# Fitting a minibinder strand to a Photorhabdus fimbrial protein

A groove between β-strands poses a double chemical problem. The backbone along its edges needs hydrogen-bond partners, while its floor needs side chains of suitable shape and polarity. The target here, a fimbrial protein from Photorhabdus, presented such a site to the first strand of a 68-residue minibinder. All structures were predicted, and the binding outcomes were computed from them rather than measured.

Target sequence: MQIRASIIPDPCDMEISGGGTLDFGSLSAARFAKPGDILSPHKLQLKLTNCGYPNGNTVSTPYISVEGTTINSTDNMFRDSDGPDSSEGFGFVLMYSAMSDDGGDDIDWDDLISTEIPTSLDDLGIEIDDQQAEVPIVVAIARERQGDVIRPGQLHASVTFTFTYR

Starting binder: MNLEKSPNDNTYILDLFAFISKEGEEYFPVKIEIDGKTYYFIYLKKDGKIYLSMIYDREKRKLYRIEQ

The predicted pose of the binder on its target:
């Protein structure tokens, strides 16, 4: 006899439209006139599917976190690229669109996603409906706020989104 | 009762690419898929000329510079 029980729902599958790469092209270093300038915002949707059903009293809360190598003390500038061909003084920044009053057109350093800091879908105002949800995210390029060193070159990062029920 | 599979999370990896250029230089990444593998052929425009500068192998996450 087979009896199956689960206390914690199966986590959602995740996918980003357009595949697993976001290409920003080429940006002139001169466009980042001041430390802390953030340019070239790109909007994406993190699609959640096949979400397990929480029980009817919402005991399990859905969370998302972003993990990656960061270059700054507030852990919210992402960059993997290193060595002589790499840029210096630049990194990628991410923000959930719900954190901005204008849907991601005005990006504030205080609203940026920090590595390994989970955010609940409840805090984003996002409900899972019919085992699905979409999480709008803005990704952009920033110049470091501290330090005077900048160098042109490659800018690359891999970031890992993690979904969990808690 | 069966033992449930119990991964507490799922993950997804996003690769982010850009090139921060000097004045007079512009990089043009072109996504190329060969046999289900993804490469970025990265061309440089400099002094009115365009040439292949680098290739990024996404699966190996490795950048190769092309000798001129």
């Amino acid at each position: 006899m087979q009896i199956r029980a689960s206390i914690i729902p199966d986590p959602c599958d995740m996918e980003i439209s357009g595949g697993g790469t976001l290409d920003f092209g080429s940006l002139s270093a001169a466009r980042f006139a001041k430390p802390g300038d953030i340019l070239s915002p790109h909007k994406l949707q993190l699609k959640l599917t096949n979400c397990g059903y929480p029980n009817g009293n919402t005991v399990s809360t859905p969370y998302i976190s972003v993990e990656g190598t960061t270059i700054n003390s507030t852990d919210n500038m992402f960059r993997d690229s290193d060595g002589p061909d790499s840029s210096e003084g630049f990194g990628f920044v991410l923000m959930y669109s719900a954190m901005s009053d204008d849907g991601g057109d005005d990006i504030d350093w205080d609203d940026l996603i920090s590595t390994e800091i989970p955010t609940s879908l409840d805090d984003l105002g996002i409900e899972i409906d019919d085992q699905q949800a979409e999480v709008p995210i803005v990704v952009a390029i920033a110049r470091e706020r501290q330090g005077d060193v900048i160098r042109p070159g490659q800018l690359h990062a891999s970031v890992t989104f993690t979904f969990t029920y808690r | 009762m069966n033992l449930e599979k119990s991964p507490n999370d799922n993950t997804y990896i996003l690769d982010l690419f850009a090139f921060i250029s000097k004045e007079g230089e512009e990089y043009f990444p072109v996504k190329i898929e060969i046999d289900g593998k993804t490469y970025y052929f990265i061309y440089l425009k400099k002094d009115g000329k365009i040439y292949l500068s680098m290739i990024y192998d996404r699966e190996k996450r490795k950048l190769y510079r092309i000798e001129q």

Each candidate was made from the running best, initially the starting binder, and compared with it. Substitutions always refer to the binder.

## Candidate 1: L14Y/L16Y/E25N/R58Y

Binder L14 lay against target I16, V159 and F161, and binder L16 against target L22, F92, V139 and V159. The binder's loop residues E25 and R58 only grazed the target. The candidate was a poorer predicted binder and was discarded.

It could not be placed reliably on the target. Tyrosine's bulk and hydroxyl may have suited the hydrophobic floor badly, although no substitution was tested alone.

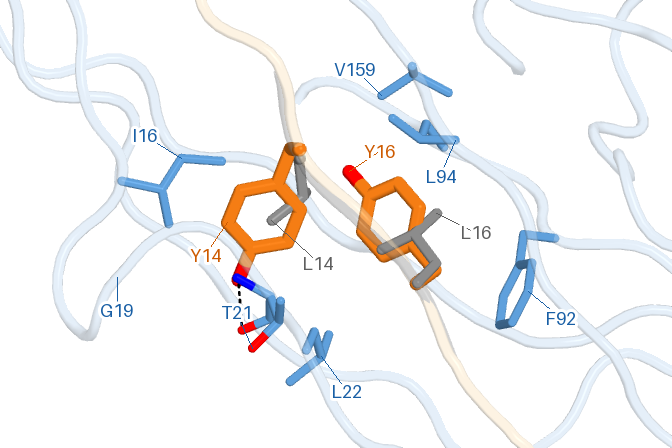
L14Y/L16Y near target I16, L22, F92 and V159, with old side chains gray, new ones orange and target residues blue. Throughout, dashed lines are the polar contacts of just the one model drawn; the text counts only contacts that most of the models share.

## Candidate 2: N2S/N10T/L14F/I20L

Binder N10 hydrogen-bonded to target P11, C12 and D13, while binder N2 had no lasting contact. Binder L14 occupied the groove, and binder I20 met target A29, S87, F90 and P152. The set was predicted to be tolerated, without gain, and was not kept.

Binder T10 retained the bond to target C12, binder F14 reached target L22 and L44, and binder L20 exchanged target S87 and P152 for F32 and L155. Position 14 apparently had room for a nonpolar ring.

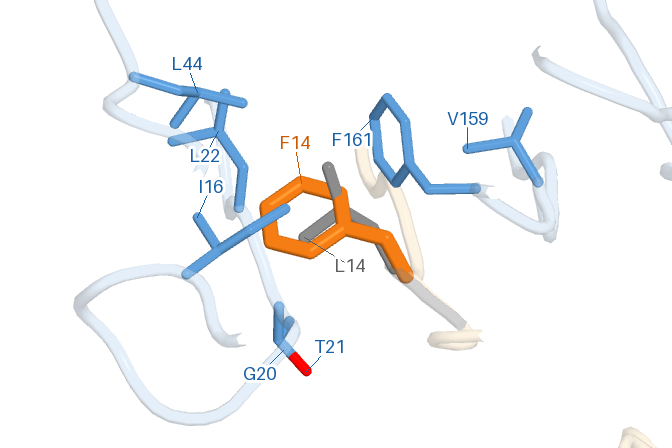
L14F beside target I16, L22, L44 and F161.

## Candidate 3: N2L/L16V/K22R/R58S

Binder L16 rested on the groove floor and binder K22 against target P152, while binder N2 and R58 made little or no contact. Predicted binding was about the same, so the running best stood.

Binder V16 lost target V139 and V159 but touched F24, and binder R22 still met target P152. A smaller hydrophobic residue seemed adequate at position 16.

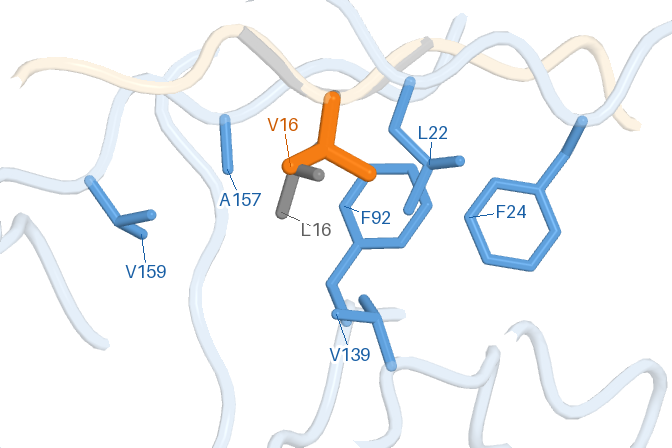
L16V among target L22, F24, F92 and V139.

## Candidate 4: I13F/F19Y/R58H/R65K

Binder I13 touched target T160, binder F19 touched target Q154, and binder R58 brushed target T21. Binder R65 formed a salt bridge with target D85. By the model, this candidate was about as likely to bind as the running best, which stayed.

The new aromatic residues kept the same partners, and lysine preserved the salt bridge, probably explaining the indifference.

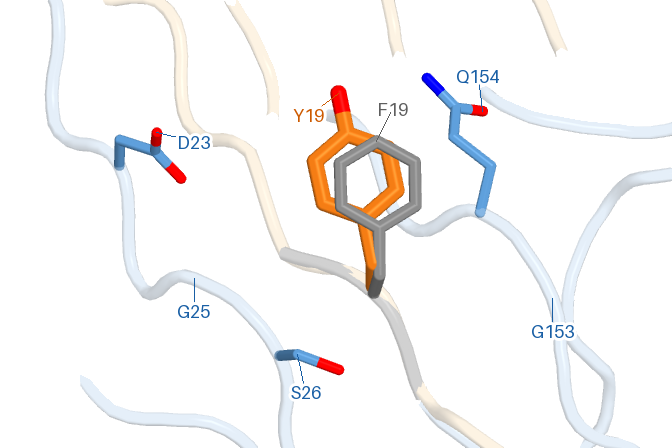
F19Y near target G25, S26 and Q154.

## Candidate 5: N10T/L16I/S21V/L63F

Binder N10 bonded to target P11, C12 and D13, and binder L16 sat in the groove. Binder S21 hydrogen-bonded to the backbone of target L27 and A29, while binder L63, on the fifth strand, touched target Q154. The candidate was expected to be a much stronger binder and became the running best.

Each new side chain found an additional target neighbor: M14 for threonine, F24 for isoleucine, S26 for valine and H156 for phenylalanine. Some hydrogen bonds disappeared, but added packing may have outweighed them. Threonine, isoleucine and valine also branch at the β-carbon, which favors an extended backbone. The gain could be assigned only to the set.

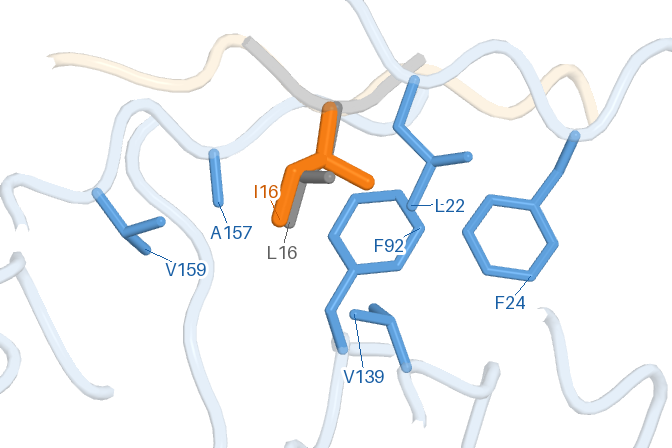
L16I among target L22, F24, F92 and V159.

## Candidate 6: L14K/I16T/Y40L/Y56H

Binder L14 and I16 filled the central groove. Outside it, binder Y40 hydrogen-bonded to target T21 and binder Y56 leaned on target H156. These substitutions were predicted to be severely damaging and were dropped.

No dependable arrangement of the complex emerged. The cost of stripping water from a charge and a hydroxyl in the groove was a plausible cause, though losing the tyrosines may have contributed.

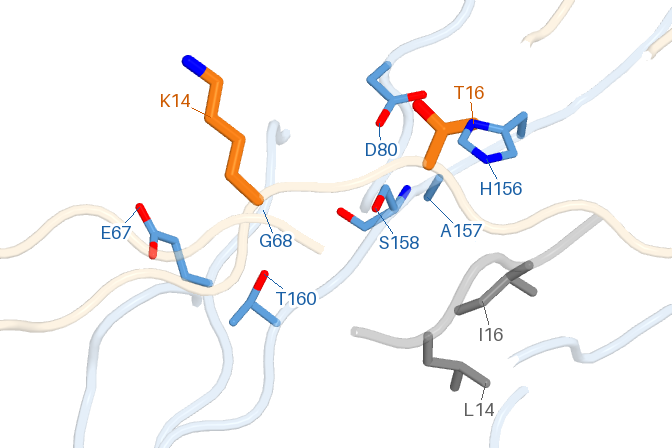
L14K/I16T laid onto the earlier design's pose, with target H156, A157, S158 and T160.

## Candidate 7: A18M

The methyl group of binder A18 touched target F24, F92, I141 and L155. Methionine was predicted to be tolerated but no better, so alanine stayed.

The longer side chain kept those neighbors and added target L27. There appeared to be spare room here, with little reward for filling it.

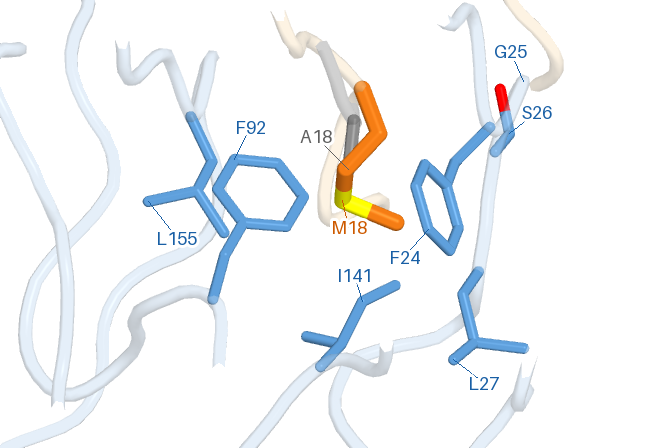
A18M among target F24, L27, F92 and L155.

## Candidate 8: D9I/L14Q/I16F/V21P

Binder D9 hydrogen-bonded to target T164, binder L14 and I16 lay in the groove, and binder V21 paired with the backbone of target L27. The model made this candidate less likely to bind, and it was set aside.

Binder I9 lost its hydrogen bond, as did binder P21, since proline has no amide hydrogen to donate. Binder Q14 brought a polar group beside target I16 and F161. Any of these could have hurt, and the wider reach of binder F16, to target L44 and L94, did not rescue the set.

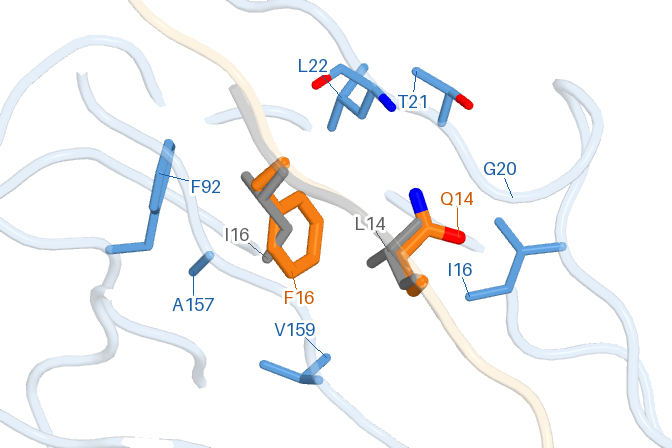
I16F/L14Q near target I16, L22, F92 and V159.

## Candidate 9: L3Q

Binder L3, in the amino-terminal loop, had no regular partner on the target. Glutamine left predicted binding essentially unchanged and was not adopted.

It touched target D13 and bonded to the backbone of target M14, while binder K5 gained a salt bridge to target D13. Binder D9 lost its bond to target T164, so gains and losses may have cancelled.

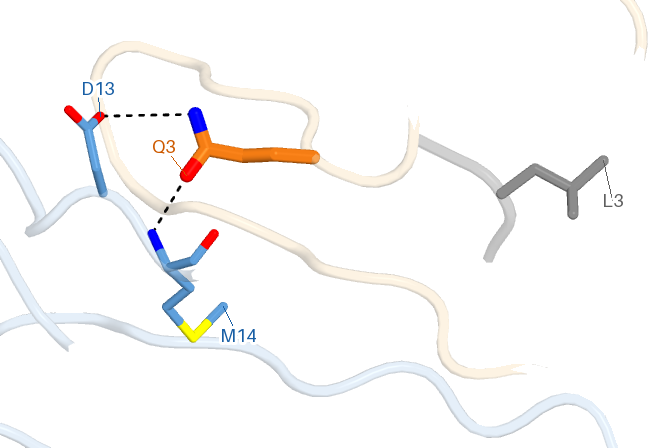
L3Q near target D13 and M14, with the old binder laid onto the new pose.

## Candidate 10: S6T

Binder S6, in the same loop, made no persistent contact. The candidate was neither a better nor a poorer predicted binder, and serine remained.

Threonine merely brushed target T164, presumably too lightly to matter.

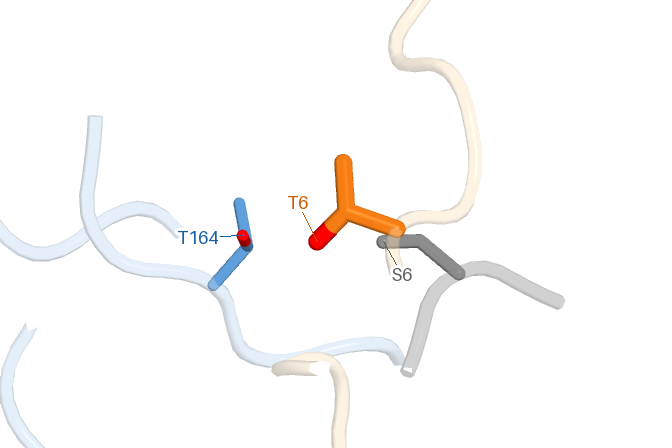
S6T beside target T164.

## Candidate 11: I20F

Binder I20 ended the first strand, among target A29, S87, F90 and P152. Phenylalanine was predicted to be advantageous, and this candidate became the running best.

The ring kept those neighbors and also reached target L27, F32 and L155, with the backbone bond to target G153 intact. Because the substitution came alone, it earned the credit. It probably filled this largely hydrophobic pocket more completely.

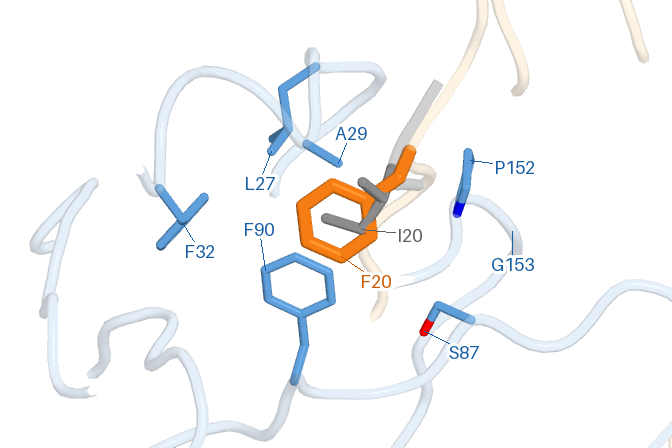
I20F among target L27, F32, F90 and P152.

## Candidate 12: I16L

Binder I16 contacted target L22, F24, F92, V139 and V159. With leucine restored, the design was expected to bind about equally well, and isoleucine was retained.

Leucine kept all these partners except target F24. The result suggested that L16I alone had not driven the gain in candidate 5.

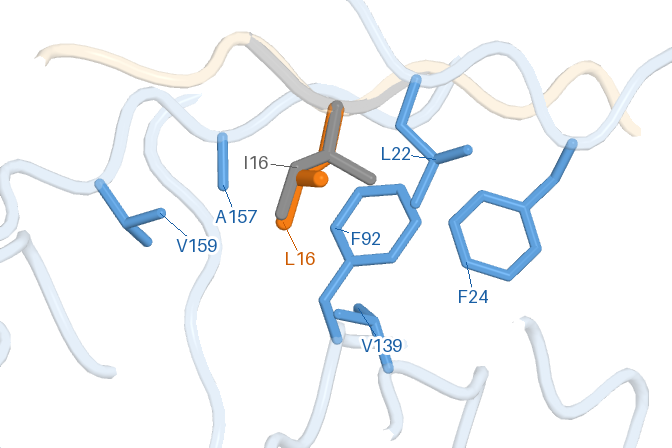
I16L among target L22, F24, F92 and V139.

## Candidate 13: S53V

Binder S53, on the fourth strand, did not consistently touch the target. Valine was predicted to be neutral and was not carried forward.

It found no stable partner either, the likely reason it made no difference.

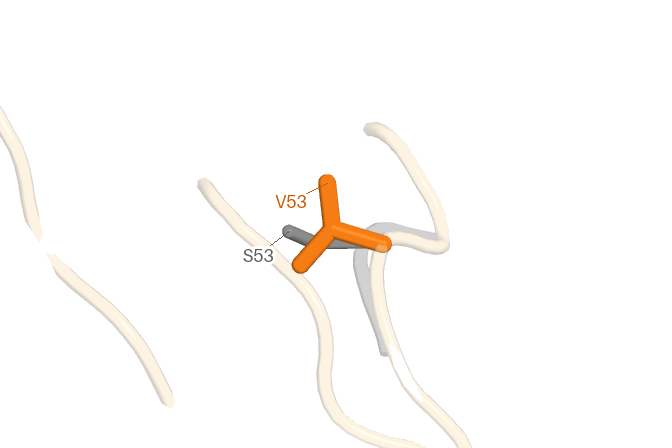
S53V, with no target residue close enough to draw.

## Candidate 14: K31R

From the second strand, binder K31 hydrogen-bonded to the backbone of target G19. The modelled likelihood of binding hardly moved, so lysine stayed.

Arginine made the same bond, suggesting that either long, positive donor served.

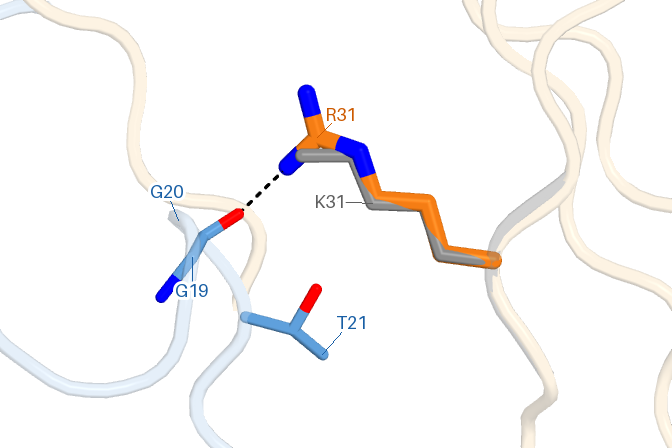
K31R near target G19, G20 and T21.

## Candidate 15: A18I

In the running best, binder A18 touched target F92 and L155. Isoleucine was predicted to be tolerated without benefit and was not kept.

It added target F24, L27 and I141. As with methionine, the extra contacts did not translate into a better prediction.

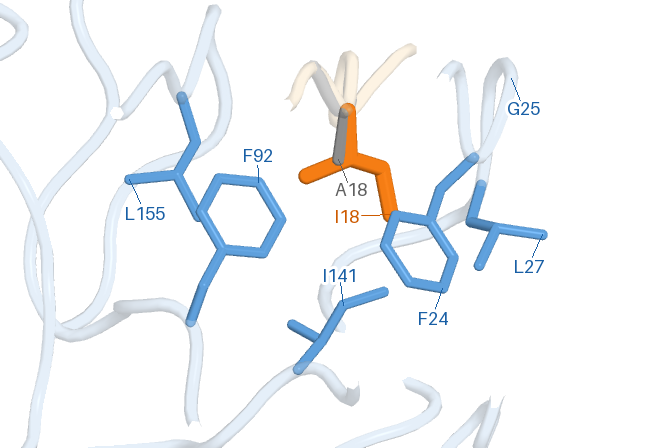
A18I among target F24, L27, F92 and I141.

## Candidate 16: L3Q/T10S/L14Q/V21A

Binder T10 lay against target P11, C12 and M14, binder L14 in the groove, and binder V21 against target S26. Binder L3 had no settled contact. A far poorer predicted binder resulted, and it was rejected.

Its position on the target was too uncertain to reveal contacts. L3Q had been harmless alone, so suspicion fell on the polar residue at 14 and the loss of β-branching at 10 and 21.

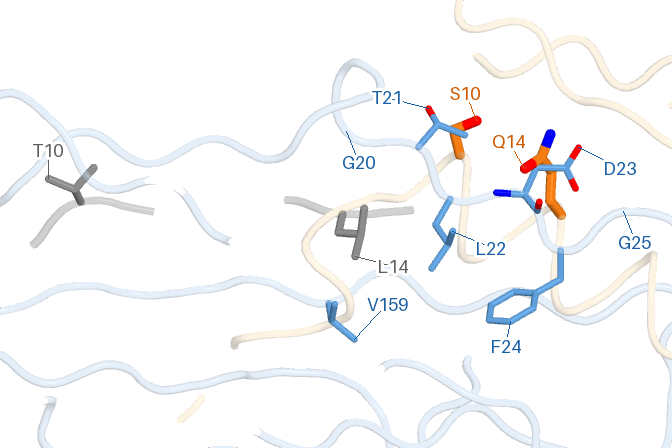
L14Q/T10S laid onto the earlier design's pose, with target G20, L22, F24 and V159.

## Candidate 17: A18V/F20M/R58G/F63K

Binder A18 and F20 faced the groove, binder R58 grazed target S158, and binder F63 covered target S81, P84, Q154 and H156. The candidate was expected to be a much weaker binder and was discarded.

Binder M20 no longer reached target P152 or L155, binder K63 scarcely met target Q154, and binder G58 had no lasting contact. Since position 18 had accepted larger side chains, removal of the aromatic rings was a likelier cause than the valine.

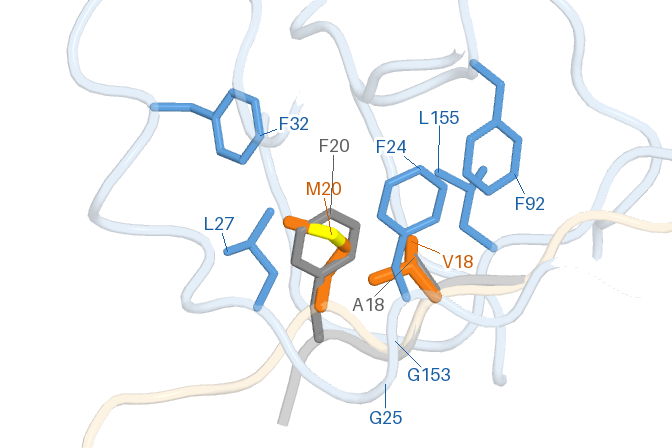
F20M/A18V near target F24, L27, F32 and L155.

## Candidate 18: D9E/L14V/F20H/E25Q

Binder D9 bonded to target T164, binder L14 and F20 held their hydrophobic pockets, and binder E25 skimmed target S26. The combination was predicted to be damaging, leaving the running best in place.

Binder E9 lost the hydrogen bond, binder V14 lost side-chain contact with target T21 and V159, and binder H20 missed target F32, S87 and L155. The shorter valine and the smaller, more polar ring probably underfilled their pockets.

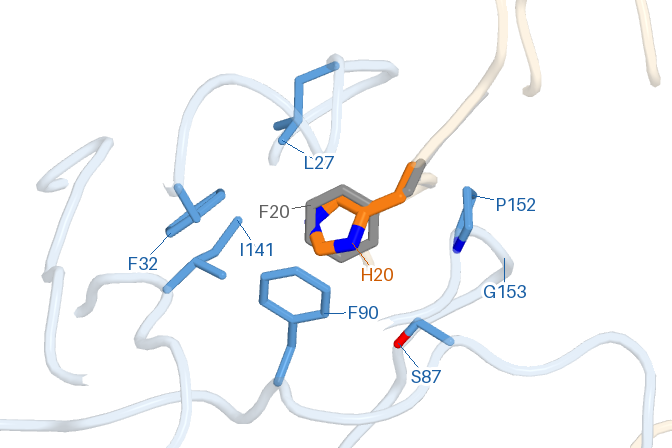
F20H among target L27, F32, F90 and P152.

## Candidate 19: S6T/T10V/F20I/V21P

Binder T10 hydrogen-bonded to the backbone of target C12, and binder V21 to that of target L27. Binder F20 filled its pocket, while binder S6 had no regular partner. By the model, the candidate was far less likely to bind, and it was not kept.

Both bonds vanished, as valine lacks the hydroxyl and proline the amide hydrogen. Binder I20 gave up target F32, S87 and L155. Reversing the earlier gain at position 20 probably compounded the lost bonds.

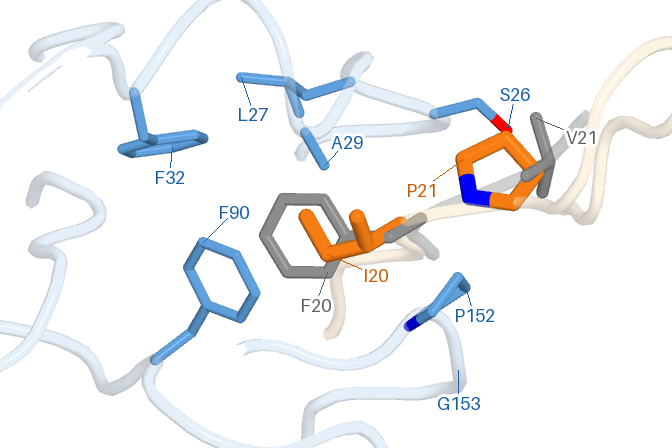
F20I/V21P near target S26, L27, F32 and F90.

## The design carrying N10T/L16I/I20F/S21V/L63F

Candidate 11, which inherited the substitutions of candidate 5, was the best overall. It was a far better predicted binder than the starting design, with a confidently modelled interface.

Final binder: MNLEKSPNDTTYILDIFAFFVKEGEEYFPVKIEIDGKTYYFIYLKKDGKIYLSMIYDREKRKFYRIEQ

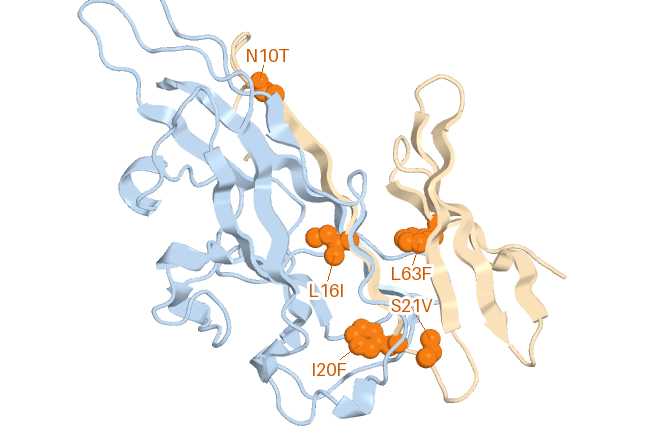
The whole final complex, with the target pale blue, the binder pale orange and side chains that differ from the start as orange spheres.

## What this target wanted from a binder

The predictions favored an extended binder segment, from position 10 to 21, hydrogen-bonded to the target backbone along both edges of the groove. Its inward-facing positions had distinct preferences: leucine or phenylalanine at 14, isoleucine, leucine or valine at 16, and phenylalanine at 20, the only gain traced to a single substitution. Alanine sufficed at 18. Binder Y12 also lay along the groove but was never varied.

Binder T10, V21 and F63 belonged to the most favorable set, although their separate contributions remained unresolved. At the rim, lysine and arginine made equivalent bonds at binder positions 31 and 65.

The predictions disfavored sets that put polar or charged residues at binder position 14 or 16, shrank the side chain at 14 or 20, placed proline at 21, or replaced the ring at 63 with lysine. Each of these warnings came from combined substitutions. Simply adding contacts, at position 18 or in the amino-terminal loop, brought no predicted gain.